Client: The target is a response regulatory domain-containing protein, with this sequence: MTDKIYILVAEDDADDRYLLETAFTEKGFKEKLTFVENGVELMDHLKRIHPGASSTEGPLPCFIMLDLNMPKKDGREVLKEIKEDPRYKKIPVIVFTTTKNEQEISRCYELGANTYVVKPVGFESLLQTIEDIRTYWFKTARRPQ

The starting design is a 74-residue minibinder: SEEEDLEIAEAAVRALVKARRRFRRAAAAGDEAANEAVVEELKPLYNRVERLGAAEFDREWVRDGEPPEAFRRR

A model of the two together, with the target as the first chain:
């Protein structure tokens, strides 16, 4: 019934994945987090849900939280591929990464990022950050269908 | 003093690094109870590193795979 509402999170660091899930639980957020650990897995996930002639397509994620620092396929490459593909470019992409380098931020927006969020260090700060992201994308913003 | 502040920051960052290593071992072993226990330890350690303004030391350690130069002289 509501299994179709999920956030796709690309994050290779196991403690970051666990902390993010813990933060959602502590805030009482019901949205499902689906994790991939690198850019190849992210693109493979999107390809499985790609609309085809068959009825086996899955739902698109509500948005993607993308860490840039991942093995195998660079997060910037992934961002570019998503935003250049008509099947996926409408999915909001929130870059969620540790660097606050201004050139990096600017480049991500040029590649089509919808938002760039610097990962907070503290857990209490993480709780506030995920509340801001979740409130905006589920309560304030209208997402494409 | 600056030296005392650095020692406090170093201790906090080292504790965080050690706890993250324990978390990774528990995760690799598939031990959910151990994971949960270490996460409860990680939360205050992350908060403390942030409060001390020591986050950049942690990021340097993660980036370089070794302690920041500032920590080597104590």
């Amino acid at each position: 019934m509501t299994d179709k509402i999920y956030i796709l999170v690309a994050e290779d660091d196991a403690d970051d994945r666990y902390l993010l899930e813990t933060a959602f639980t502590e805030k009482g957020f019901k949205e499902k987090l689906t994790f991939v650990e690198n850019g190849v897995e992210l693109m493979d996930h999107l390809k499985r849900i790609h609309p085809g002639a068959s009825s086996t397509e899955g739902p698109l994620p509500c948005f993607i939280m993308l860490d840039l620092n991942m093995p195998k396929k660079d997060g910037r490459e992934v961002l570019k591929e998503i935003k250049e593909d008509p099947r996926y470019k409408k999915i909001p992409v929130i870059v969620f990464t540790t660097t606050k380098n201004e050139q990096e931020i600017s480049r991500c927006y040029e590649l089509g990022a919808n938002t760039y969020v610097v990962k907070p260090v503290g857990f209490e700060s993480l709780l506030q950050t995920i509340e801001d992201i979740r409130t905006y994308w589920f309560k304030t913003a209208r997402r494409p269908q | 003093s600056e030296e005392e502040d650095l020692e406090i920051a170093e201790a906090a960052v080292r504790a965080l690094v050690k706890a993250r290593r324990r978390f990774r071992r528990a995760a690799a072993a598939g031990d959910e109870a151990a994971n949960e226990a270490v996460v409860e330890e990680l939360k205050p350690l992350y908060n403390r590193v942030e409060r001390l303004g020591a986050a950049e030391f942690d990021r340097e350690w993660v980036r370089d795979g070794e302690p920041p130069e500032a920590f080597r002289r104590r």

Where do they meet?

Consultant: The binder's first two helices face an acidic patch around target Asp15, the greasy side chains of target Tyr18 and Leu19, and target Glu26. Helix 2 also reaches the target's Val121 to Ser125 stretch, where a loop enters a helix, while helix 3 lies by target Thr98. All structures and binding outcomes here are computed, not measured.

Client: Would E50S hurt how this binder sticks to the target?

Consultant: Yes, it's predicted to hurt badly. Binder Glu50, on helix 2, rests against target Val121 and Gly122 and hydrogen-bonds to Ser125 and the Gly122 backbone. Serine is probably too short to reach them, and the variant has no reliable bound arrangement. The start remains the baseline.

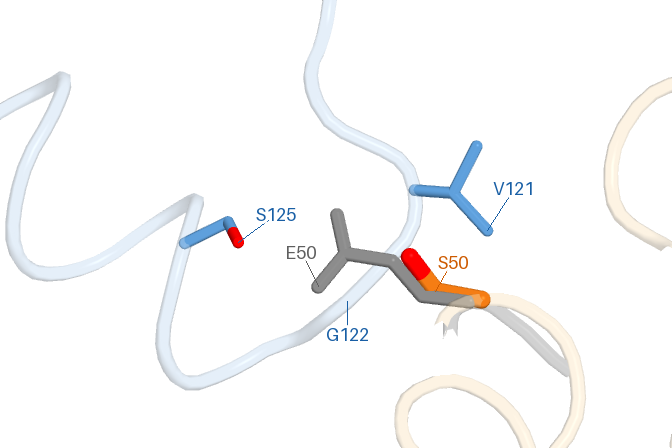
E50S laid onto the earlier pose near target Val121, Gly122 and Ser125, with the old side chain gray, the new one orange and target residues blue. Throughout, dashed lines are the polar contacts of just the one model drawn; a bond that most other predictions lack is treated as absent in the text.

Client: Y46D: good idea or bad idea for binding?

Consultant: Bad idea; predicted binding drops sharply. Binder Tyr46 covers target Leu19 and Val121 from helix 2. Aspartate gives no trustworthy pose, plausibly because it puts a small charged group against a hydrophobic surface.

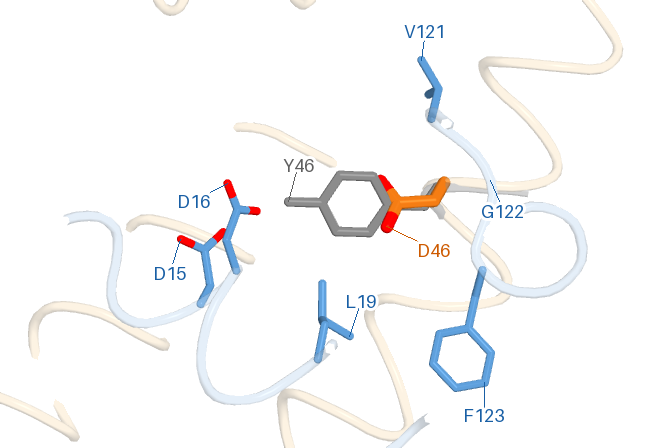
Y46D overlaid on the earlier pose, near target Leu19, Val121 and Phe123.

Client: Could A27R give the binder a tighter hold?

Consultant: Yes, a tighter hold is predicted. Binder Ala27, on helix 1, makes no consistent contact, while arginine just grazes target Tyr18. That hardly explains the gain, though a positive charge may suit the nearby acidic patch. A27R joins the baseline.

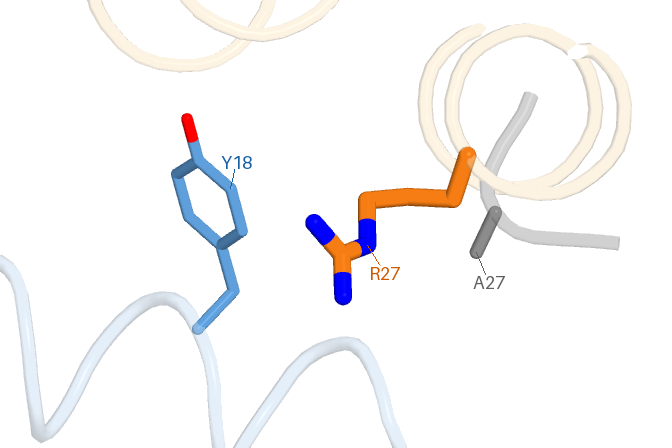
A27R beside target Tyr18.

Client: Would Y46W with E50H hurt binding?

Consultant: Yes, severely, by prediction. Binder Tyr46 lies against target Leu19, Val121 and Gly122, while binder Glu50 hydrogen-bonds to target Gly122 and Ser125. The variant cannot be placed with confidence. Tryptophan may crowd the site and histidine may miss those bonds, but their effects can't be separated.

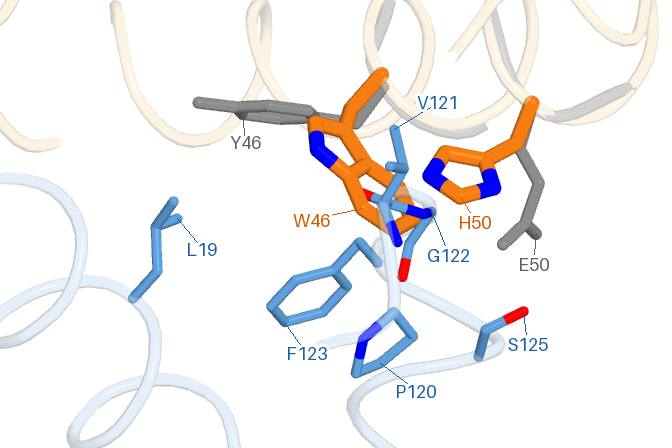
Y46W and E50H overlaid on the earlier pose, near target Leu19, Val121, Gly122 and Ser125.

Client: Is N35V a good or bad idea?

Consultant: Good idea; predicted affinity rises. Both asparagine and valine at this helix 2 position sit against target Tyr18, and a nonpolar side chain probably suits the ring better. The gain comes even though binder Tyr46 loses contact with target Val121. N35V is carried forward.

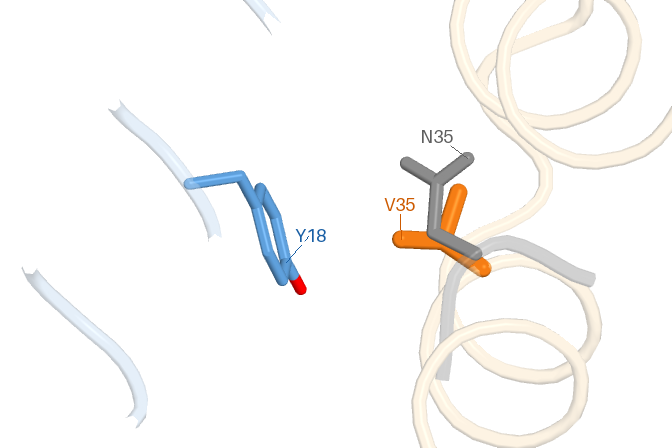
N35V beside target Tyr18.

Client: Could N47E tighten the hold?

Consultant: No, expect a much looser hold. Binder Asn47, on helix 2, hydrogen-bonds to the backbone of target Phe123 and Glu124. Glutamate is longer, cannot donate a hydrogen bond and may be repelled by that Glu124. No dependable pose emerges.

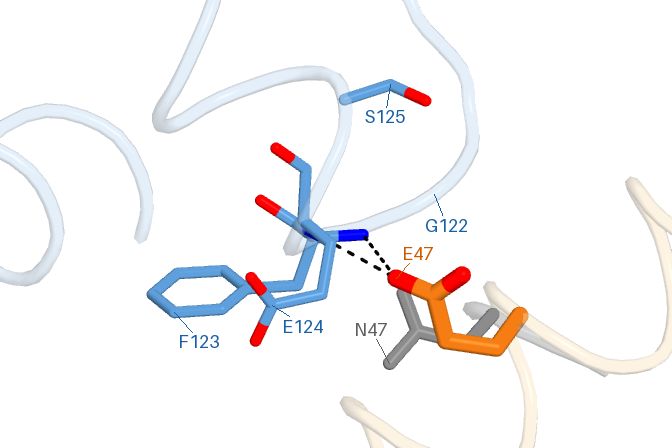
N47E near target Gly122, Phe123, Glu124 and Ser125.

Client: Would F23D weaken the binder's grip?

Consultant: Yes, it's predicted to weaken it greatly. Binder Phe23, on helix 1, presses against target Asp15 and Tyr18. Aspartate removes the ring and brings acid near acid, which may be why the variant lacks a convincing fit.

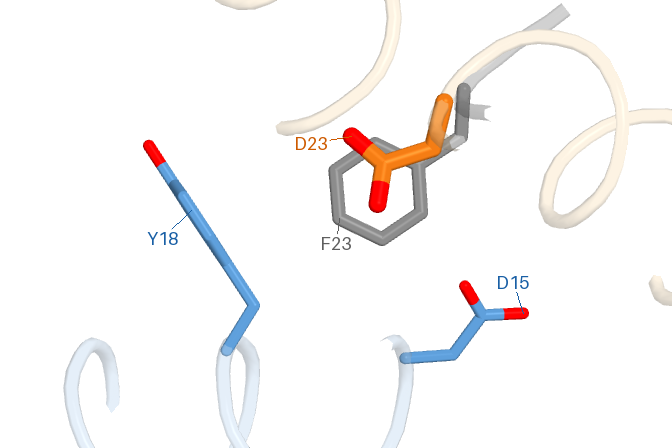
F23D overlaid on the earlier pose, near target Asp15 and Tyr18.

Client: R59F: good or bad for binding?

Consultant: Neither, really; predicted binding holds steady. Binder Arg59, on helix 3, leans on target Thr98, whereas phenylalanine finds no lasting partner. Meanwhile binder Tyr46 regains target Val121. The arginine's contact seems dispensable here, but the baseline is unchanged.

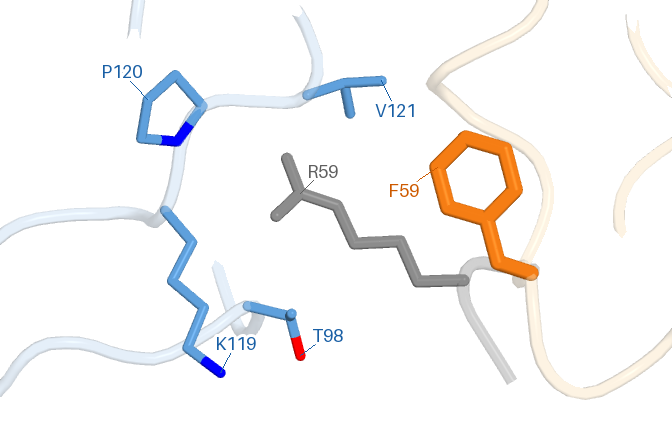
R59F near target Thr98, Lys119, Pro120 and Val121.

Client: Could K43F give a tighter hold?

Consultant: No, the modelled hold is far looser. Binder Lys43, on helix 2, forms a salt bridge with target Glu26 and touches Phe123. Phenylalanine meets target Leu19, Thr22 and Phe123, and neighboring contacts shift. The added packing apparently cannot repay the lost charge pair.

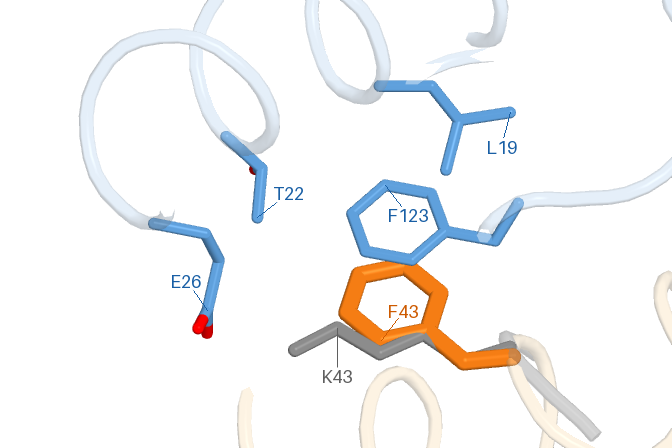
K43F among target Leu19, Thr22, Glu26 and Phe123.

Client: Would R27G together with K43F hurt?

Consultant: Yes, the predicted loss is large. In the current baseline, binder Arg27 touches target Ala14 and pairs with Asp15, so these replacements remove salt bridges to both target Asp15 and Glu26. No reliable pose remains. K43F is already very costly alone, leaving glycine's share unclear.

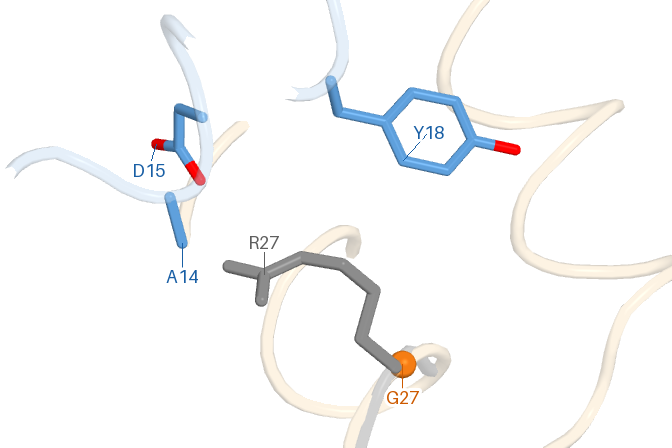
R27G overlaid on the earlier pose, near target Ala14, Asp15 and Tyr18.

Client: E40W plus E50Q: good idea or bad?

Consultant: Bad idea; computed binding falls steeply, and the placement becomes uncertain. Replacing binder Glu40 removes a like charge near target Glu26, but adds considerable bulk. Glutamine keeps binder Glu50's length without its charge, perhaps weakening the bonds to target Gly122 and Ser125. Either could be responsible.

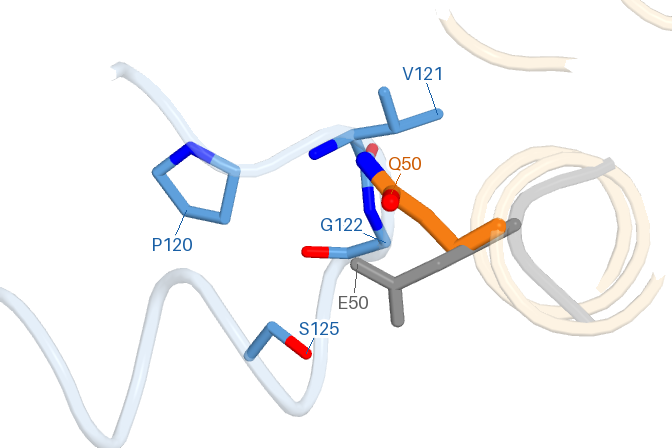
E50Q overlaid on the earlier pose, near target Val121, Gly122 and Ser125.

Client: Could R63Q strengthen the hold?

Consultant: No, the predicted hold stays similar. Binder Arg63, on helix 3, forms salt bridges with target Asp12 and Asp13, while glutamine only brushes Asp13 and Asp16. Binder Tyr46 also regains target Val121. Those bridges appear to add little overall, and the baseline stays.

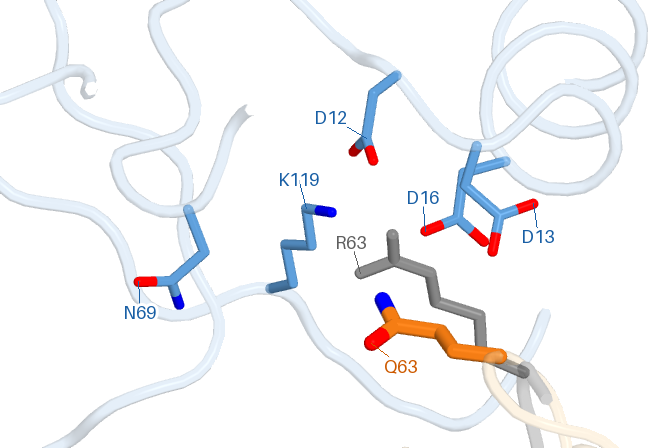
R63Q near target Asp12, Asp13 and Asp16.

Client: Would R24I with E36N hurt how it sticks?

Consultant: Yes, it's predicted to hurt. Binder Arg24, on helix 1, has a salt bridge to target Asp15, which isoleucine scarcely reaches. Binder position 36 skims target Tyr18 before and after. The lost bridge is the likelier cause, though neither replacement is seen alone.

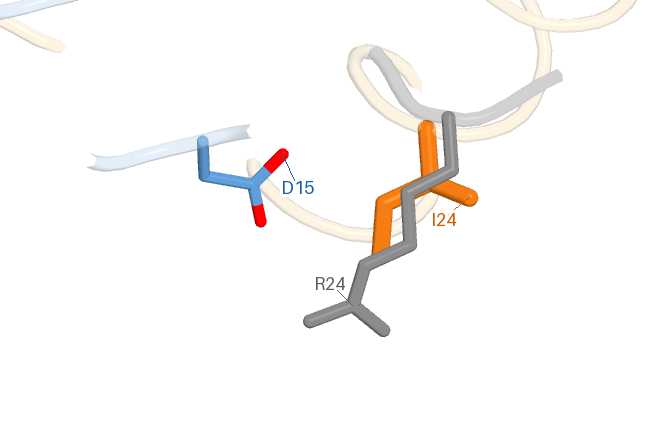
R24I beside target Asp15.

Client: Is V35I with N47H a good or bad idea?

Consultant: Bad idea; predicted binding plunges, with no credible pose. Isoleucine adds bulk where binder Val35 meets target Tyr18, and histidine may not reproduce binder Asn47's bonds to the backbone of target Phe123 and Glu124. The blame can't be divided.

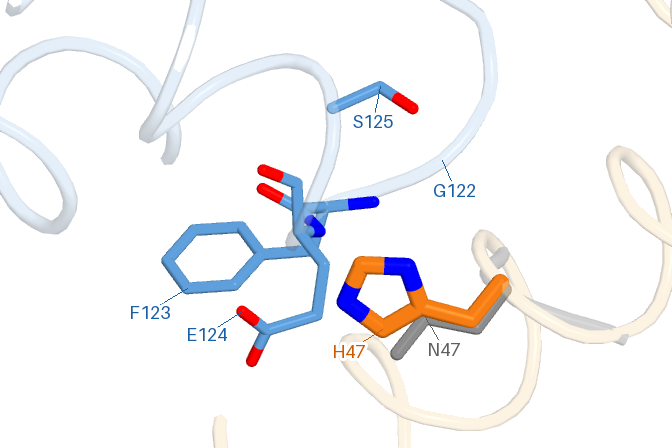
N47H overlaid on the earlier pose, near target Phe123 and Glu124.

Client: Could E7R with A55G tighten the hold?

Consultant: Yes, the computed hold is tighter. Binder position 7, on helix 1, has no regular target contact either way. Nor does Ala55 on helix 3 of this baseline, and glycine there only grazes target Val121. The contacts don't explain the gain; a more positive overall charge or a closer approach might. Both replacements enter the baseline.

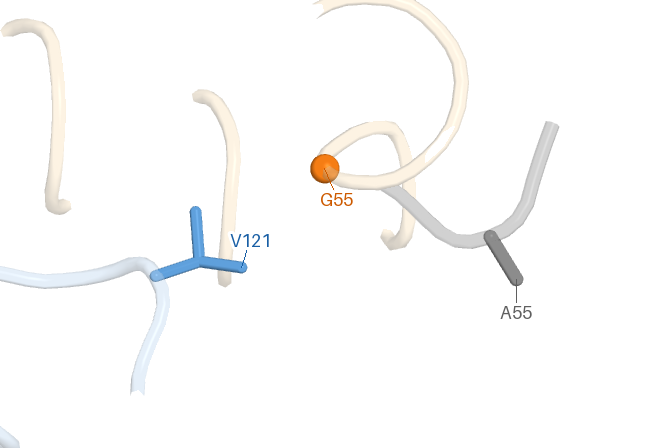
A55G near target Val121, with the old binder laid onto the new pose.

Client: Would E50I harm binding?

Consultant: Yes, heavily, according to the prediction. Isoleucine might pack against target Val121, but its side chain cannot make binder Glu50's hydrogen bonds to target Gly122 and Ser125. The variant has no dependable placement, suggesting that this spot needs polarity as well as reach.

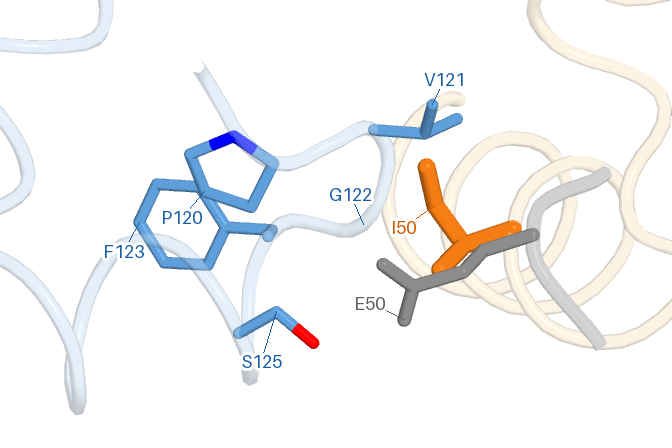
E50I overlaid on the earlier pose, near target Val121, Gly122 and Ser125.

Client: R20Y and Y46I: good or bad for binding?

Consultant: Bad; expected binding drops a long way, and the pose is unresolved. Binder Arg20 lies against target Asp15, and binder Tyr46 against target Leu19 and Gly122. Losing a positive charge by the acidic patch, a broad ring, or both could account for it.

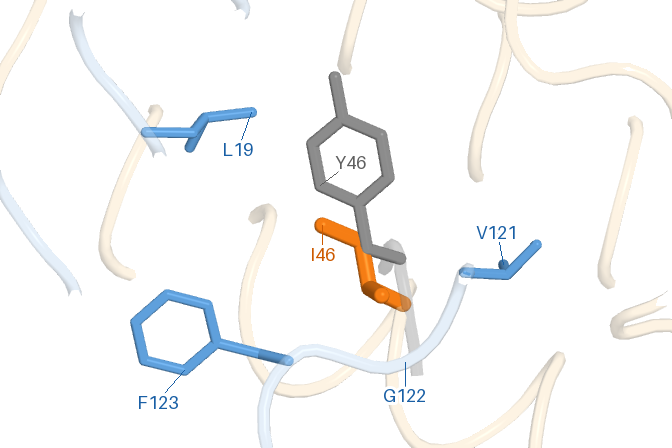
Y46I near target Leu19, Val121, Gly122 and Phe123.

Client: Could R27V give a firmer hold?

Consultant: No, a looser one is predicted. Binder Arg27 lies along target Ala14 and Tyr18 and forms a salt bridge with Asp15. Valine keeps none of these contacts, and binder Asn47 stops packing against target Glu124. Length and charge probably both matter here.

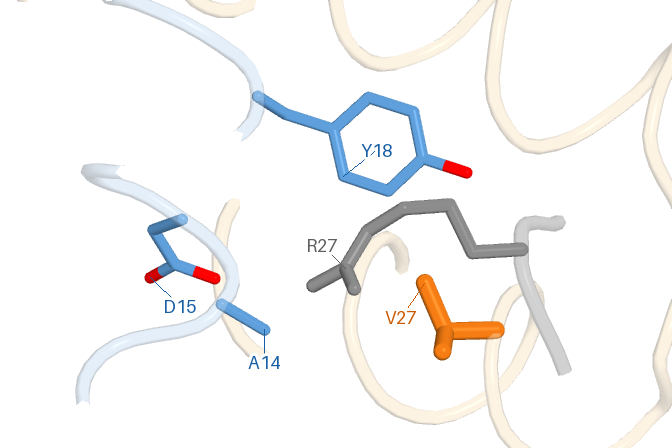
R27V near target Ala14, Asp15 and Tyr18.

Client: Would V35D with V39R hurt?

Consultant: Yes, it's predicted to hurt a great deal. Both binder valines sit against target Tyr18. Aspartate makes no stable contact, and arginine meets target Thr22 instead. Binder helix 1 also loses packing against target Ala14 and Asp15, so uncovering the tyrosine may unsettle that whole side.

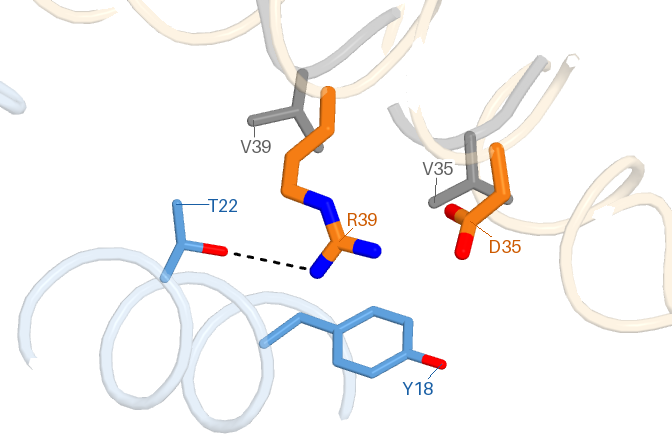
V35D and V39R near target Tyr18 and Thr22.

Client: Which design comes out best overall?

Consultant: The one carrying E7R, A27R, N35V and A55G. It is predicted to bind far better than the start, with a confidently modelled interface: SEEEDLRIAEAAVRALVKARRRFRRARAAGDEAAVEAVVEELKPLYNRVERLGAGEFDREWVRDGEPPEAFRRR

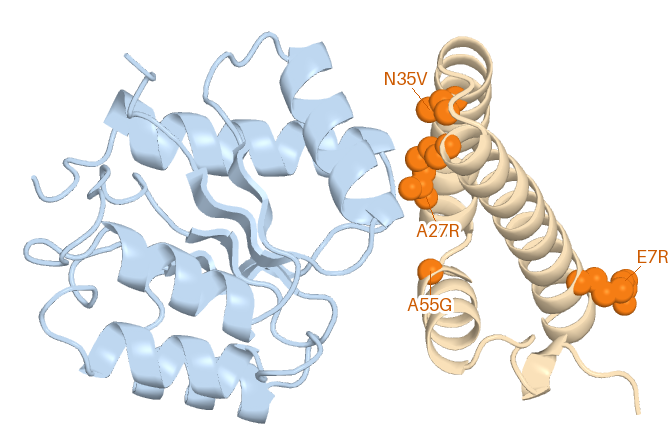
The whole final complex, with the target pale blue, the binder pale orange and side chains that differ from the start as orange spheres.

Client: So what does this target want from a binder?

Consultant: The predictions favor nonpolar cover for target Tyr18, supplied by binder Phe23, Val35 and Val39. Beside that, they favor long positive side chains: binder Arg27 and probably Arg24 for target Asp15, and binder Lys43 for target Glu26. Farther along helix 2, they favor Tyr46 over target Leu19, with binder Asn47 and Glu50 hydrogen-bonding to the target's Gly122 to Ser125 stretch. Every variant altering any of those three fares far worse.

They argue against acids at binder positions 23, 46 and 47, a short or greasy residue at 50, charging both valines, and trading the salt bridges at 27 or 43 for hydrophobic side chains. Binder positions 59 and 63 look more forgiving, so a contact's presence alone doesn't show how much it contributes.